The target was an acyl-CoA synthetase from Vibrio tapetis, or possibly one domain of it. The site was a largely polar helical face with neighboring loops and a small hydrophobic patch.

Target sequence: MKKLLIIAATALISSTAFASTNNLNGSTDIATDGYQTKDQAYSAGYSQVESVNKMNSQEQALKLGLVNTEIVYNSVGVDEMEVKVEEYSPERGIIAYRAIVNIDYHYSERDNG

Starting nanobody: QVQLQESGGGLVQAGGSLRLSCAASGTIFSLDIMGWYRQAPGKERELVAGILSDGRARYADSVKGRFTISRDNAKNTVYLQMNSLKPEDTAVYYCAVIGPAGSSTRADYHYWGQGTQVTVSS

Folding the sequences together gives this model.
Amino acid sequence: MKKLLIIAATALISSTAFASTNNLNGSTDIATDGYQTKDQAYSAGYSQVESVNKMNSQEQALKLGLVNTEIVYNSVGVDEMEVKVEEYSPERGIIAYRAIVNIDYHYSERDNG
Amino acid sequence: QVQLQESGGGLVQAGGSLRLSCAASGTIFSLDIMGWYRQAPGKERELVAGILSDGRARYADSVKGRFTISRDNAKNTVYLQMNSLKPEDTAVYYCAVIGPAGSSTRADYHYWGQGTQVTVSS
């Protein structure tokens, strides 16, 4: 006549949900205004590069259009920039040049399933 | 040749509201990224709110839910509606052009206004 009471201790695991983050890359182009010479277009393109390099992460997020609320604060950064100049004709008989600044960047997003 | 003129600052009691305006000229405003910055005494200038050319906006955490940035492209004007003002919001507020899409600018990526003082008394 023995009663063995086995009390299974249920460990309540309090799951604090940690939001997962995803690391992402992107690329975009920014075009300058048109100029009469390639040298002026290159100068304008490198002025954009210098400007972006002076920006903090929040300003770079705005520049790159990364305004979604899931983007992790201060996660935006620019990895590389490249300046190309293209010739174009805005109207018959006129030749102009503009710089195309390609910007490679990274950011993180919270994974909301 | 970008020119920005802020207005609407002043003295207000805590909990009150102000609406700042910034008139812009010398830029293709409808393509520009616009921002409001502030600088309190002894502190660095900080971005408060930014607005993309399509109207999407980003805010500093300290002002989310209280401040709203907006733009009127027909008037070349950007606004900052400031509600539920606190003494820590006291600063000179500056309008800025951050990055016009498709525009070539000098190496300085900001064009600044003169600033407008906002003072929130307790």

Numbering runs sequentially along each chain, not by an antibody scheme. All structures and effects on binding were computed rather than measured, with each verdict reflecting how a prediction model rated the interface.

At the start, binder I33, L47, L52 and R58 gathered around target L62, while binder Y37, Y109 and H110 hydrogen-bonded to target E59. Each step was made on the template, meaning the best design up to that point.

## Step 1: I33H + A107I

I33H + A107I was predicted to diminish binding sharply. In CDR1, I33 had rested against target L62 and K63, and in CDR3, A107 against target S47 and E50. The variant could not be placed reliably. Either polarity beside the leucine or bulk against the helix could have been responsible.

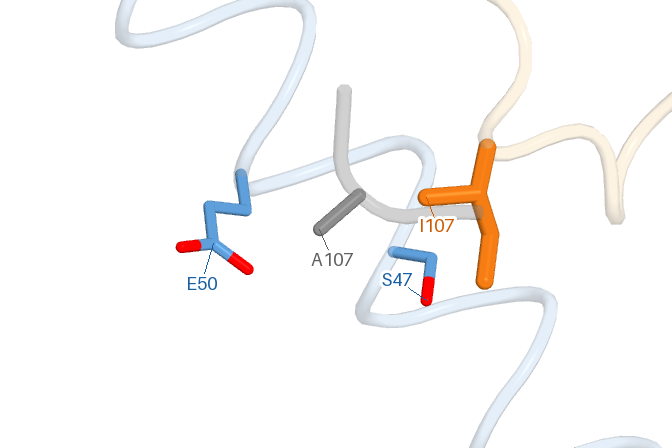
A107I overlaid on the earlier pose near target S47 and E50, with the old side chain gray, the new one orange and target residues blue. Each close-up shows one of several predicted models, with close polar atoms joined by dashes; a bond that most other predictions lack is treated as absent in the text.

## Step 2: S103M + A107W + H110K

The CDR3 combination S103M + A107W + H110K came out far behind in the prediction, with no dependable binding geometry. Binder S103 had only grazed the target, but H110 had hydrogen-bonded to target E59. Lysine may have missed that bond despite its complementary charge, or tryptophan may have crowded the helix.

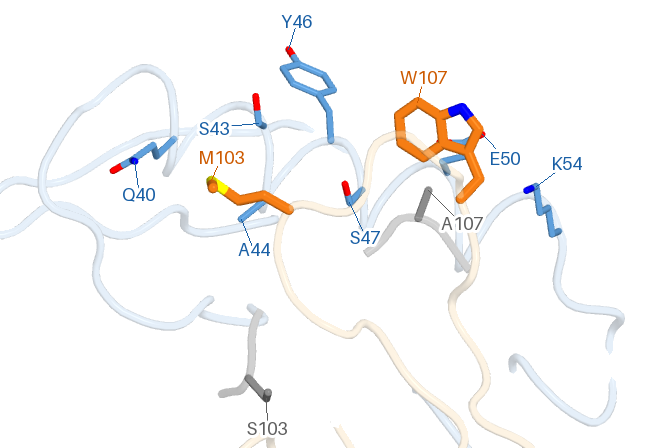
S103M and A107W overlaid on the earlier pose, near target residues including S47, E50 and K54.

## Step 3: I33P + G102N + A107G

I33P + G102N + A107G was predicted to boost binding and became the template. Proline kept the contact with target L62 but not K63. Asparagine lay against target D33 in place of glycine's backbone hydrogen bond, and binder G107 made no lasting contact.

Meanwhile, binder G99 and P100 gained backbone hydrogen bonds to target K63 and Q48, respectively. CDR3 may have settled more favorably, though no single replacement could be credited.

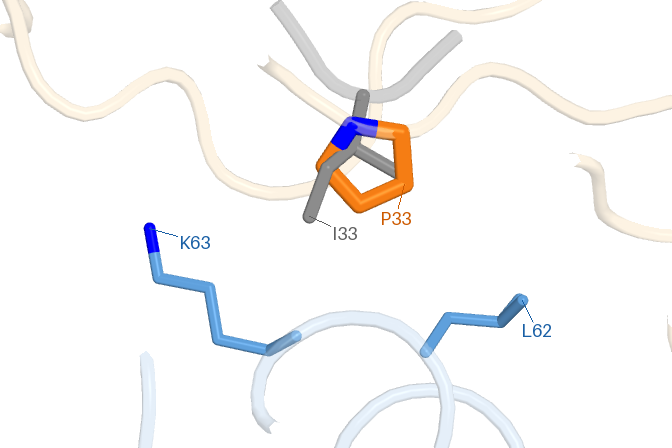
I33P beside target L62 and K63.

## Step 4: S103L

S103L left predicted binding essentially unchanged and was not kept. The serine had only brushed target Q48, and leucine found no steady partner, so there was apparently little to lose or gain.

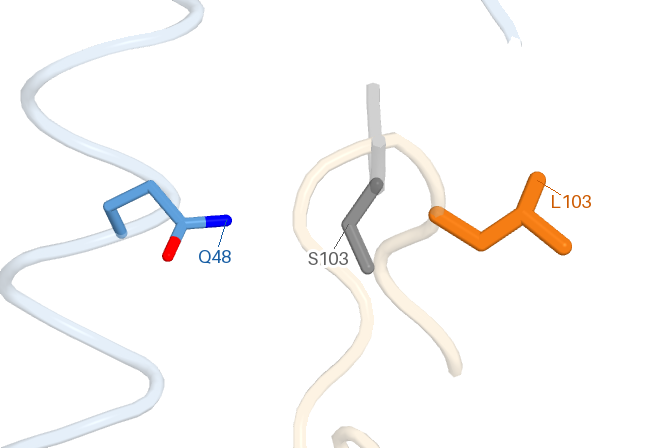
S103L beside target Q48.

## Step 5: P100W

With P100W, the design came out behind. The backbone hydrogen bond to target Q48 gave way to glancing contacts with target D33, Q48 and K63. Binder A101 gained contact with target S47, but binder L52 lost target G65. Proline had probably helped hold the loop in a bonding shape.

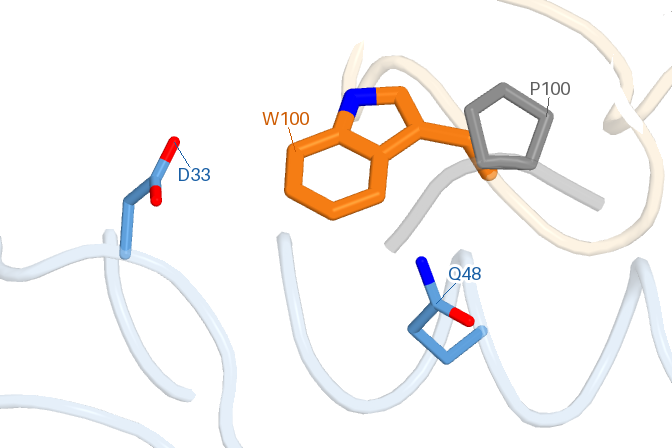
P100W near target D33 and Q48.

## Step 6: R58N + N102T + Y109K

A large drop in predicted binding followed R58N + N102T + Y109K, and the binder's placement became uncertain. In the template, these positions had met target A61, D33 and the S51/K54 pair, respectively. One plausible cost was trading an aromatic ring for a positive charge beside target K54.

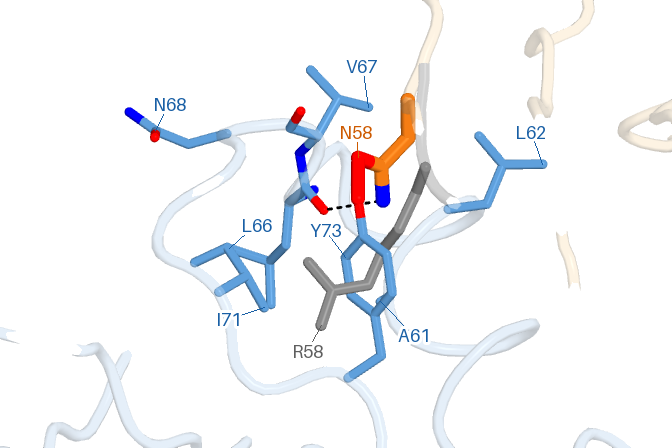
R58N with target residues including A61, V67 and Y73.

## Step 7: P100T + A101P

P100T + A101P was predicted to diminish binding. Both original residues had made backbone hydrogen bonds to target Q48, whereas threonine skimmed target S51 and the new proline, which has no backbone NH, leaned on target S47. Gains elsewhere, including a salt bridge from binder D32 to target K63, apparently did not compensate.

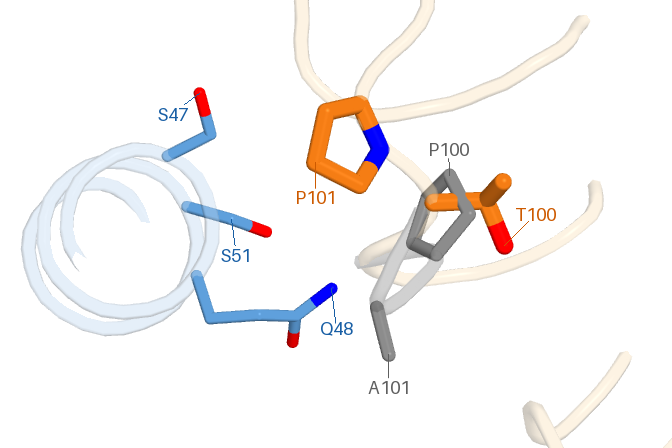
P100T and A101P near target S47, Q48 and S51, with the old binder overlaid on the new pose.

## Step 8: G50Y + G99T + T105K

The prediction put G50Y + G99T + T105K far behind, without a trustworthy complex. Binder G50 had sat just within reach of target L62, binder G99 had bonded through its backbone to target K63, and binder T105 had no regular partner. Replacing either glycine could have caused crowding or backbone strain.

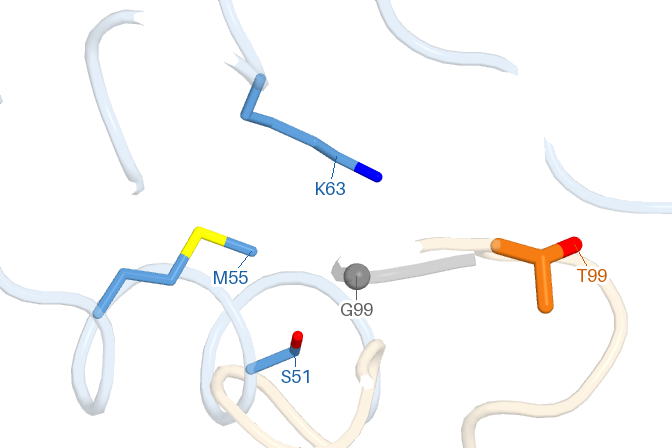
G99T overlaid on the earlier pose near target S51, M55 and K63.

## Step 9: L52E + S104N

L52E + S104N was predicted to diminish binding greatly and yielded no reliable pose. In CDR2, L52 had nestled against target L62, G65 and V67, while binder S104 only skirted target Y35 and S47. Burying a carboxylate in the hydrophobic patch seemed the likelier problem, although it was not tested alone.

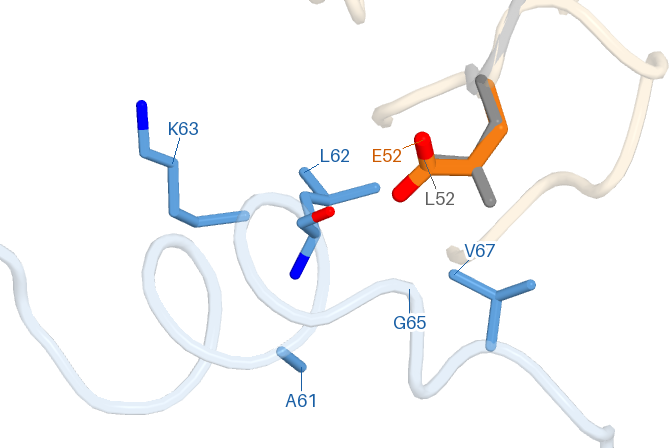
L52E overlaid on the earlier pose, near target residues including L62, G65 and V67.

## Step 10: L31T + G50S + G107L

L31T + G50S + G107L fell far behind in the prediction, and its docking was unresolved. None of the three original residues had much contact with the target, so contacts did not explain the loss. The glycines may have mattered for their small size or flexibility.

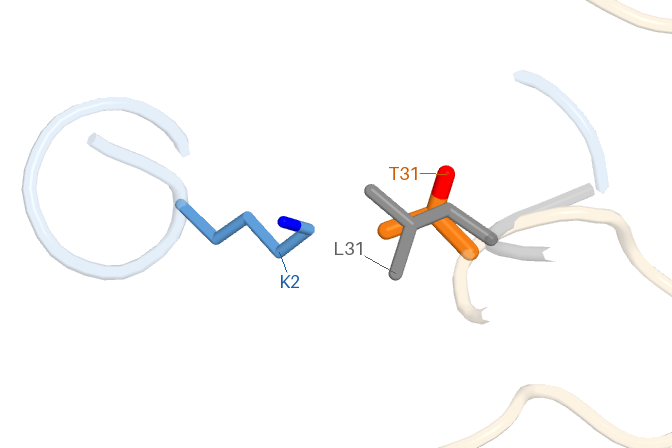
L31T overlaid on the earlier pose, with target K2.

## Step 11: L52F + R58S + I98S

For L52F + R58S + I98S, predicted binding diminished steeply, leaving no credible arrangement to inspect. Phenylalanine kept position 52 hydrophobic but might have fitted poorly. The serines removed side chains that had met target A61 and, lightly, target M55, E59 and L62. These effects could not be separated.

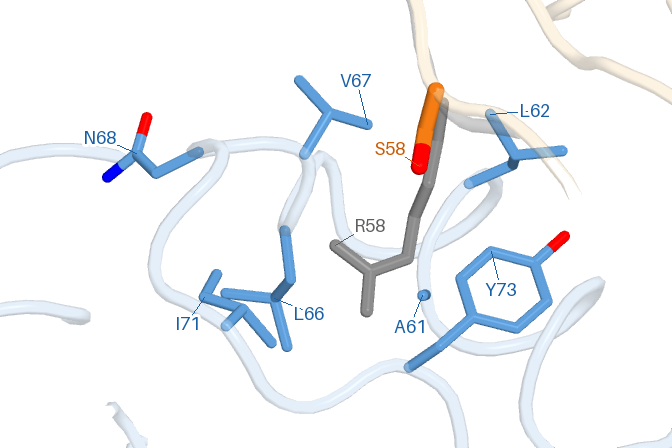
R58S overlaid on the earlier pose, near target residues including A61, V67 and Y73.

## Step 12: A101H

A101H came out ahead in the prediction and was carried forward. Histidine preserved the backbone hydrogen bond to target Q48 and added a hydrogen bond to target D33. An imidazole NH is a good partner for a carboxylate, and with nothing else replaced, that bond was the likely source of the gain.

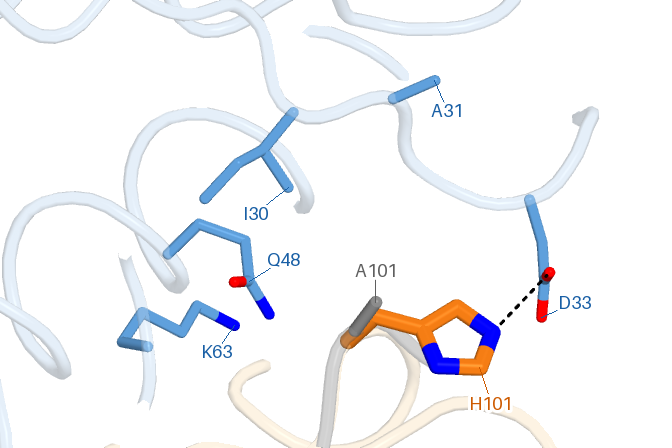
A101H with target residues including D33, Q48 and K63.

## Step 13: S103L

On the new template, S103L came out about level in the prediction and was set aside. Serine had no persistent contact, while leucine lightly touched target S47, Q48 and S51, and binder H110 gained packing against target E59. These additions seemed too marginal to matter.

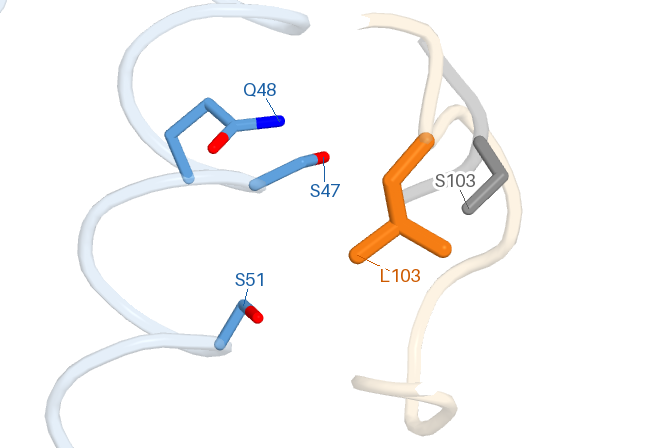
S103L beside target S47, Q48 and S51.

## Step 14: G50I + S104D + Y109W

G50I + S104D + Y109W was predicted to diminish binding severely, and no clear pose emerged. Binder S104 had made a backbone hydrogen bond to target S47, and binder Y109 had covered target S51, K54 and M55. The added charge, the larger ring or crowding from isoleucine near target L62 could each have contributed.

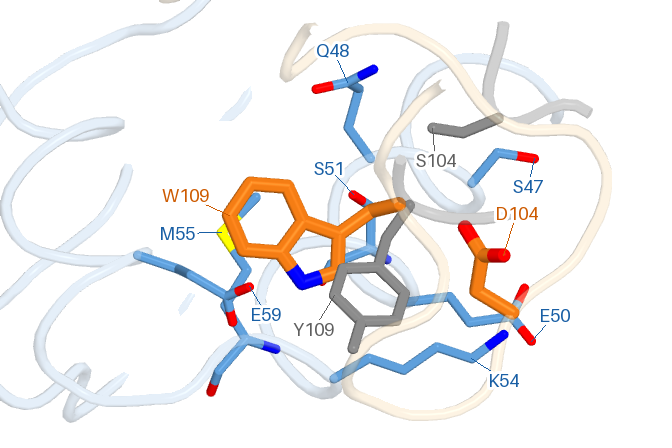
S104D and Y109W overlaid on the earlier pose, near target residues including S47, S51, K54 and M55.

## Step 15: R58E + H101D + T105V

R58E + H101D + T105V landed far behind in the prediction. Glutamate lay against target Q58, L62 and Y73 but lacked arginine's hydrogen bonds to target Q58 and the L66 backbone. Aspartate lost histidine's bonds to target D33 and Q48, plausibly through repulsion by the former. Valine, like threonine, merely grazed target S47, and binder G99 lost its bond to target K63.

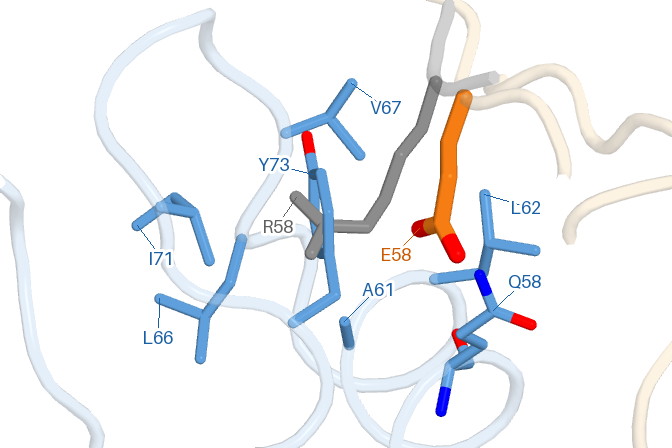
R58E with target residues including Q58, L62, L66 and Y73.

## Step 16: Y59V + S103L

Y59V + S103L was predicted to boost binding, and both replacements entered the template. Binder position 59 stayed in faint contact with target Y73, and leucine again brushed target S47, Q48 and S51. Neighboring binder R58 left target Q58 and A61 and settled against target Y73.

Since S103L alone had been neutral on the same template, the gain pointed to Y59V, alone or with the leucine, perhaps through repositioning of the arginine.

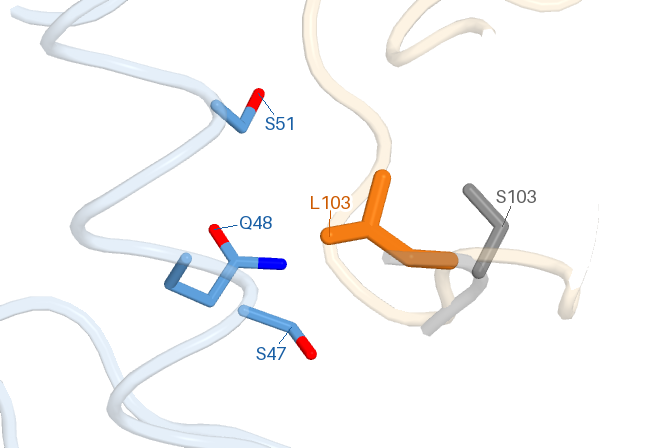
S103L near target S47, Q48 and S51.

## Step 17: R58Y + H101A

With R58Y + H101A, predicted binding diminished sharply and the complex became ill-defined. Binder R58 had lain against target V67 and Y73 and hydrogen-bonded to the backbone of target I71. Tyrosine may not have reproduced that, and alanine could not supply histidine's bond to target D33.

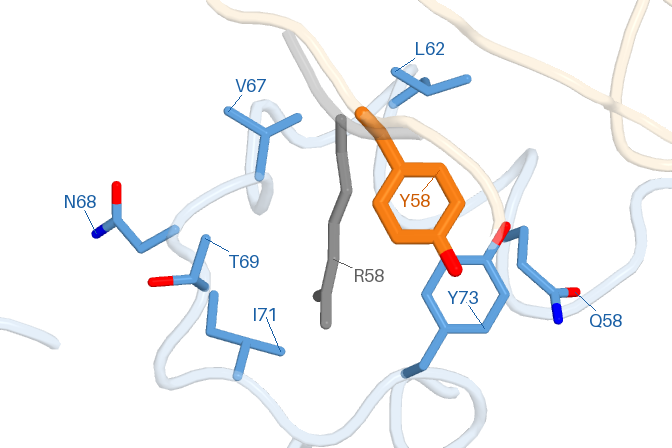
R58Y overlaid on the earlier pose, near target residues including V67, I71 and Y73.

## Step 18: R58Y

R58Y alone also came out far behind, with no convincing placement, so it was enough to cause a large predicted loss even with binder H101 intact. Arginine's flexible reach and hydrogen bonding apparently outweighed the cost of sitting near the positive charge of target R110.

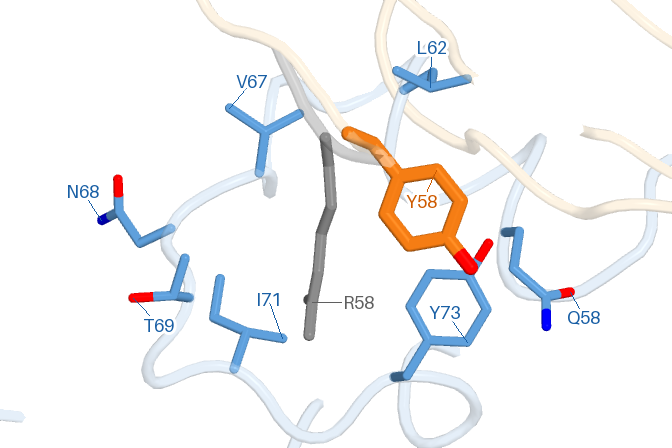
R58Y overlaid on the earlier pose, with target residues including Q58, V67 and Y73.

## Step 19: P33T + R58G

P33T + R58G was predicted to diminish binding greatly. Threonine had only a slight hold on target L62, and glycine reduced arginine's contacts to a trace at target V67. Binder Y37 also lost its packing against target E59, and binder K64 came near the like-charged target R110. The interface seemed to loosen, though neither replacement was isolated.

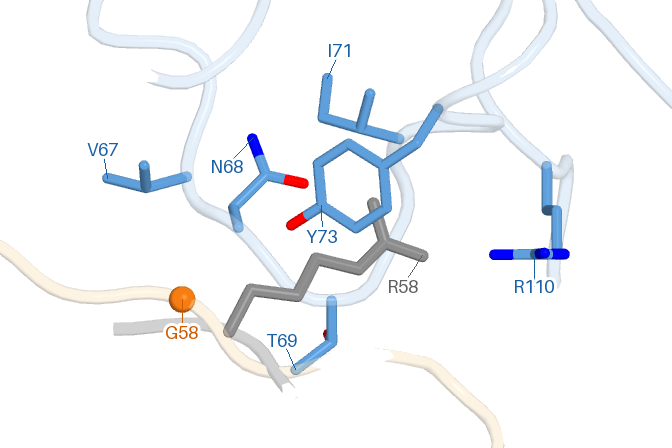
R58G with target residues including V67, I71, Y73 and R110.

## The resulting design and its interface

The best design was the template from step 16, which came out far ahead of the start in the prediction. It carried I33P + Y59V + A101H + G102N + S103L + A107G.

Final sequence: QVQLQESGGGLVQAGGSLRLSCAASGTIFSLDPMGWYRQAPGKERELVAGILSDGRARVADSVKGRFTISRDNAKNTVYLQMNSLKPEDTAVYYCAVIGPHNLSTRGDYHYWGQGTQVTVSS

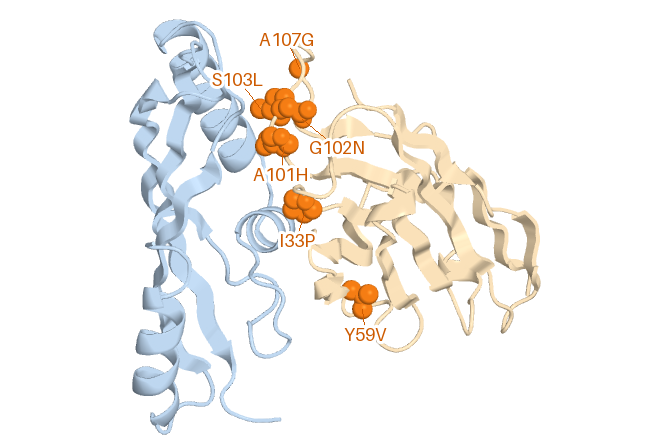
The final complex, with the target pale blue, the binder pale orange and side chains that differ from the start as orange spheres.

The predictions favored nonpolar cover for target L62 from binder P33, L47 and L52, with the last also reaching target G65 and V67. Next to that patch they favored arginine at binder position 58, long enough to lie along target V67 and Y73 and bond to the I71 backbone. Every variant that replaced it fell far behind.

On the polar face, the favored design offered target E59 hydrogen bonds from binder Y37 and H110, and set the ring of binder Y109 against target E50, S51 and K54. Binder G99, P100 and H101 presented backbone groups to target K63 and Q48, with histidine adding a bond to target D33. Binder position 103 accepted serine or leucine.

The predictions argued against replacing binder P100. More tentatively, because those replacements came in groups, they also argued against acidic residues at binder positions 52 and 101, bulky ones at 107, and anything larger than glycine at 50.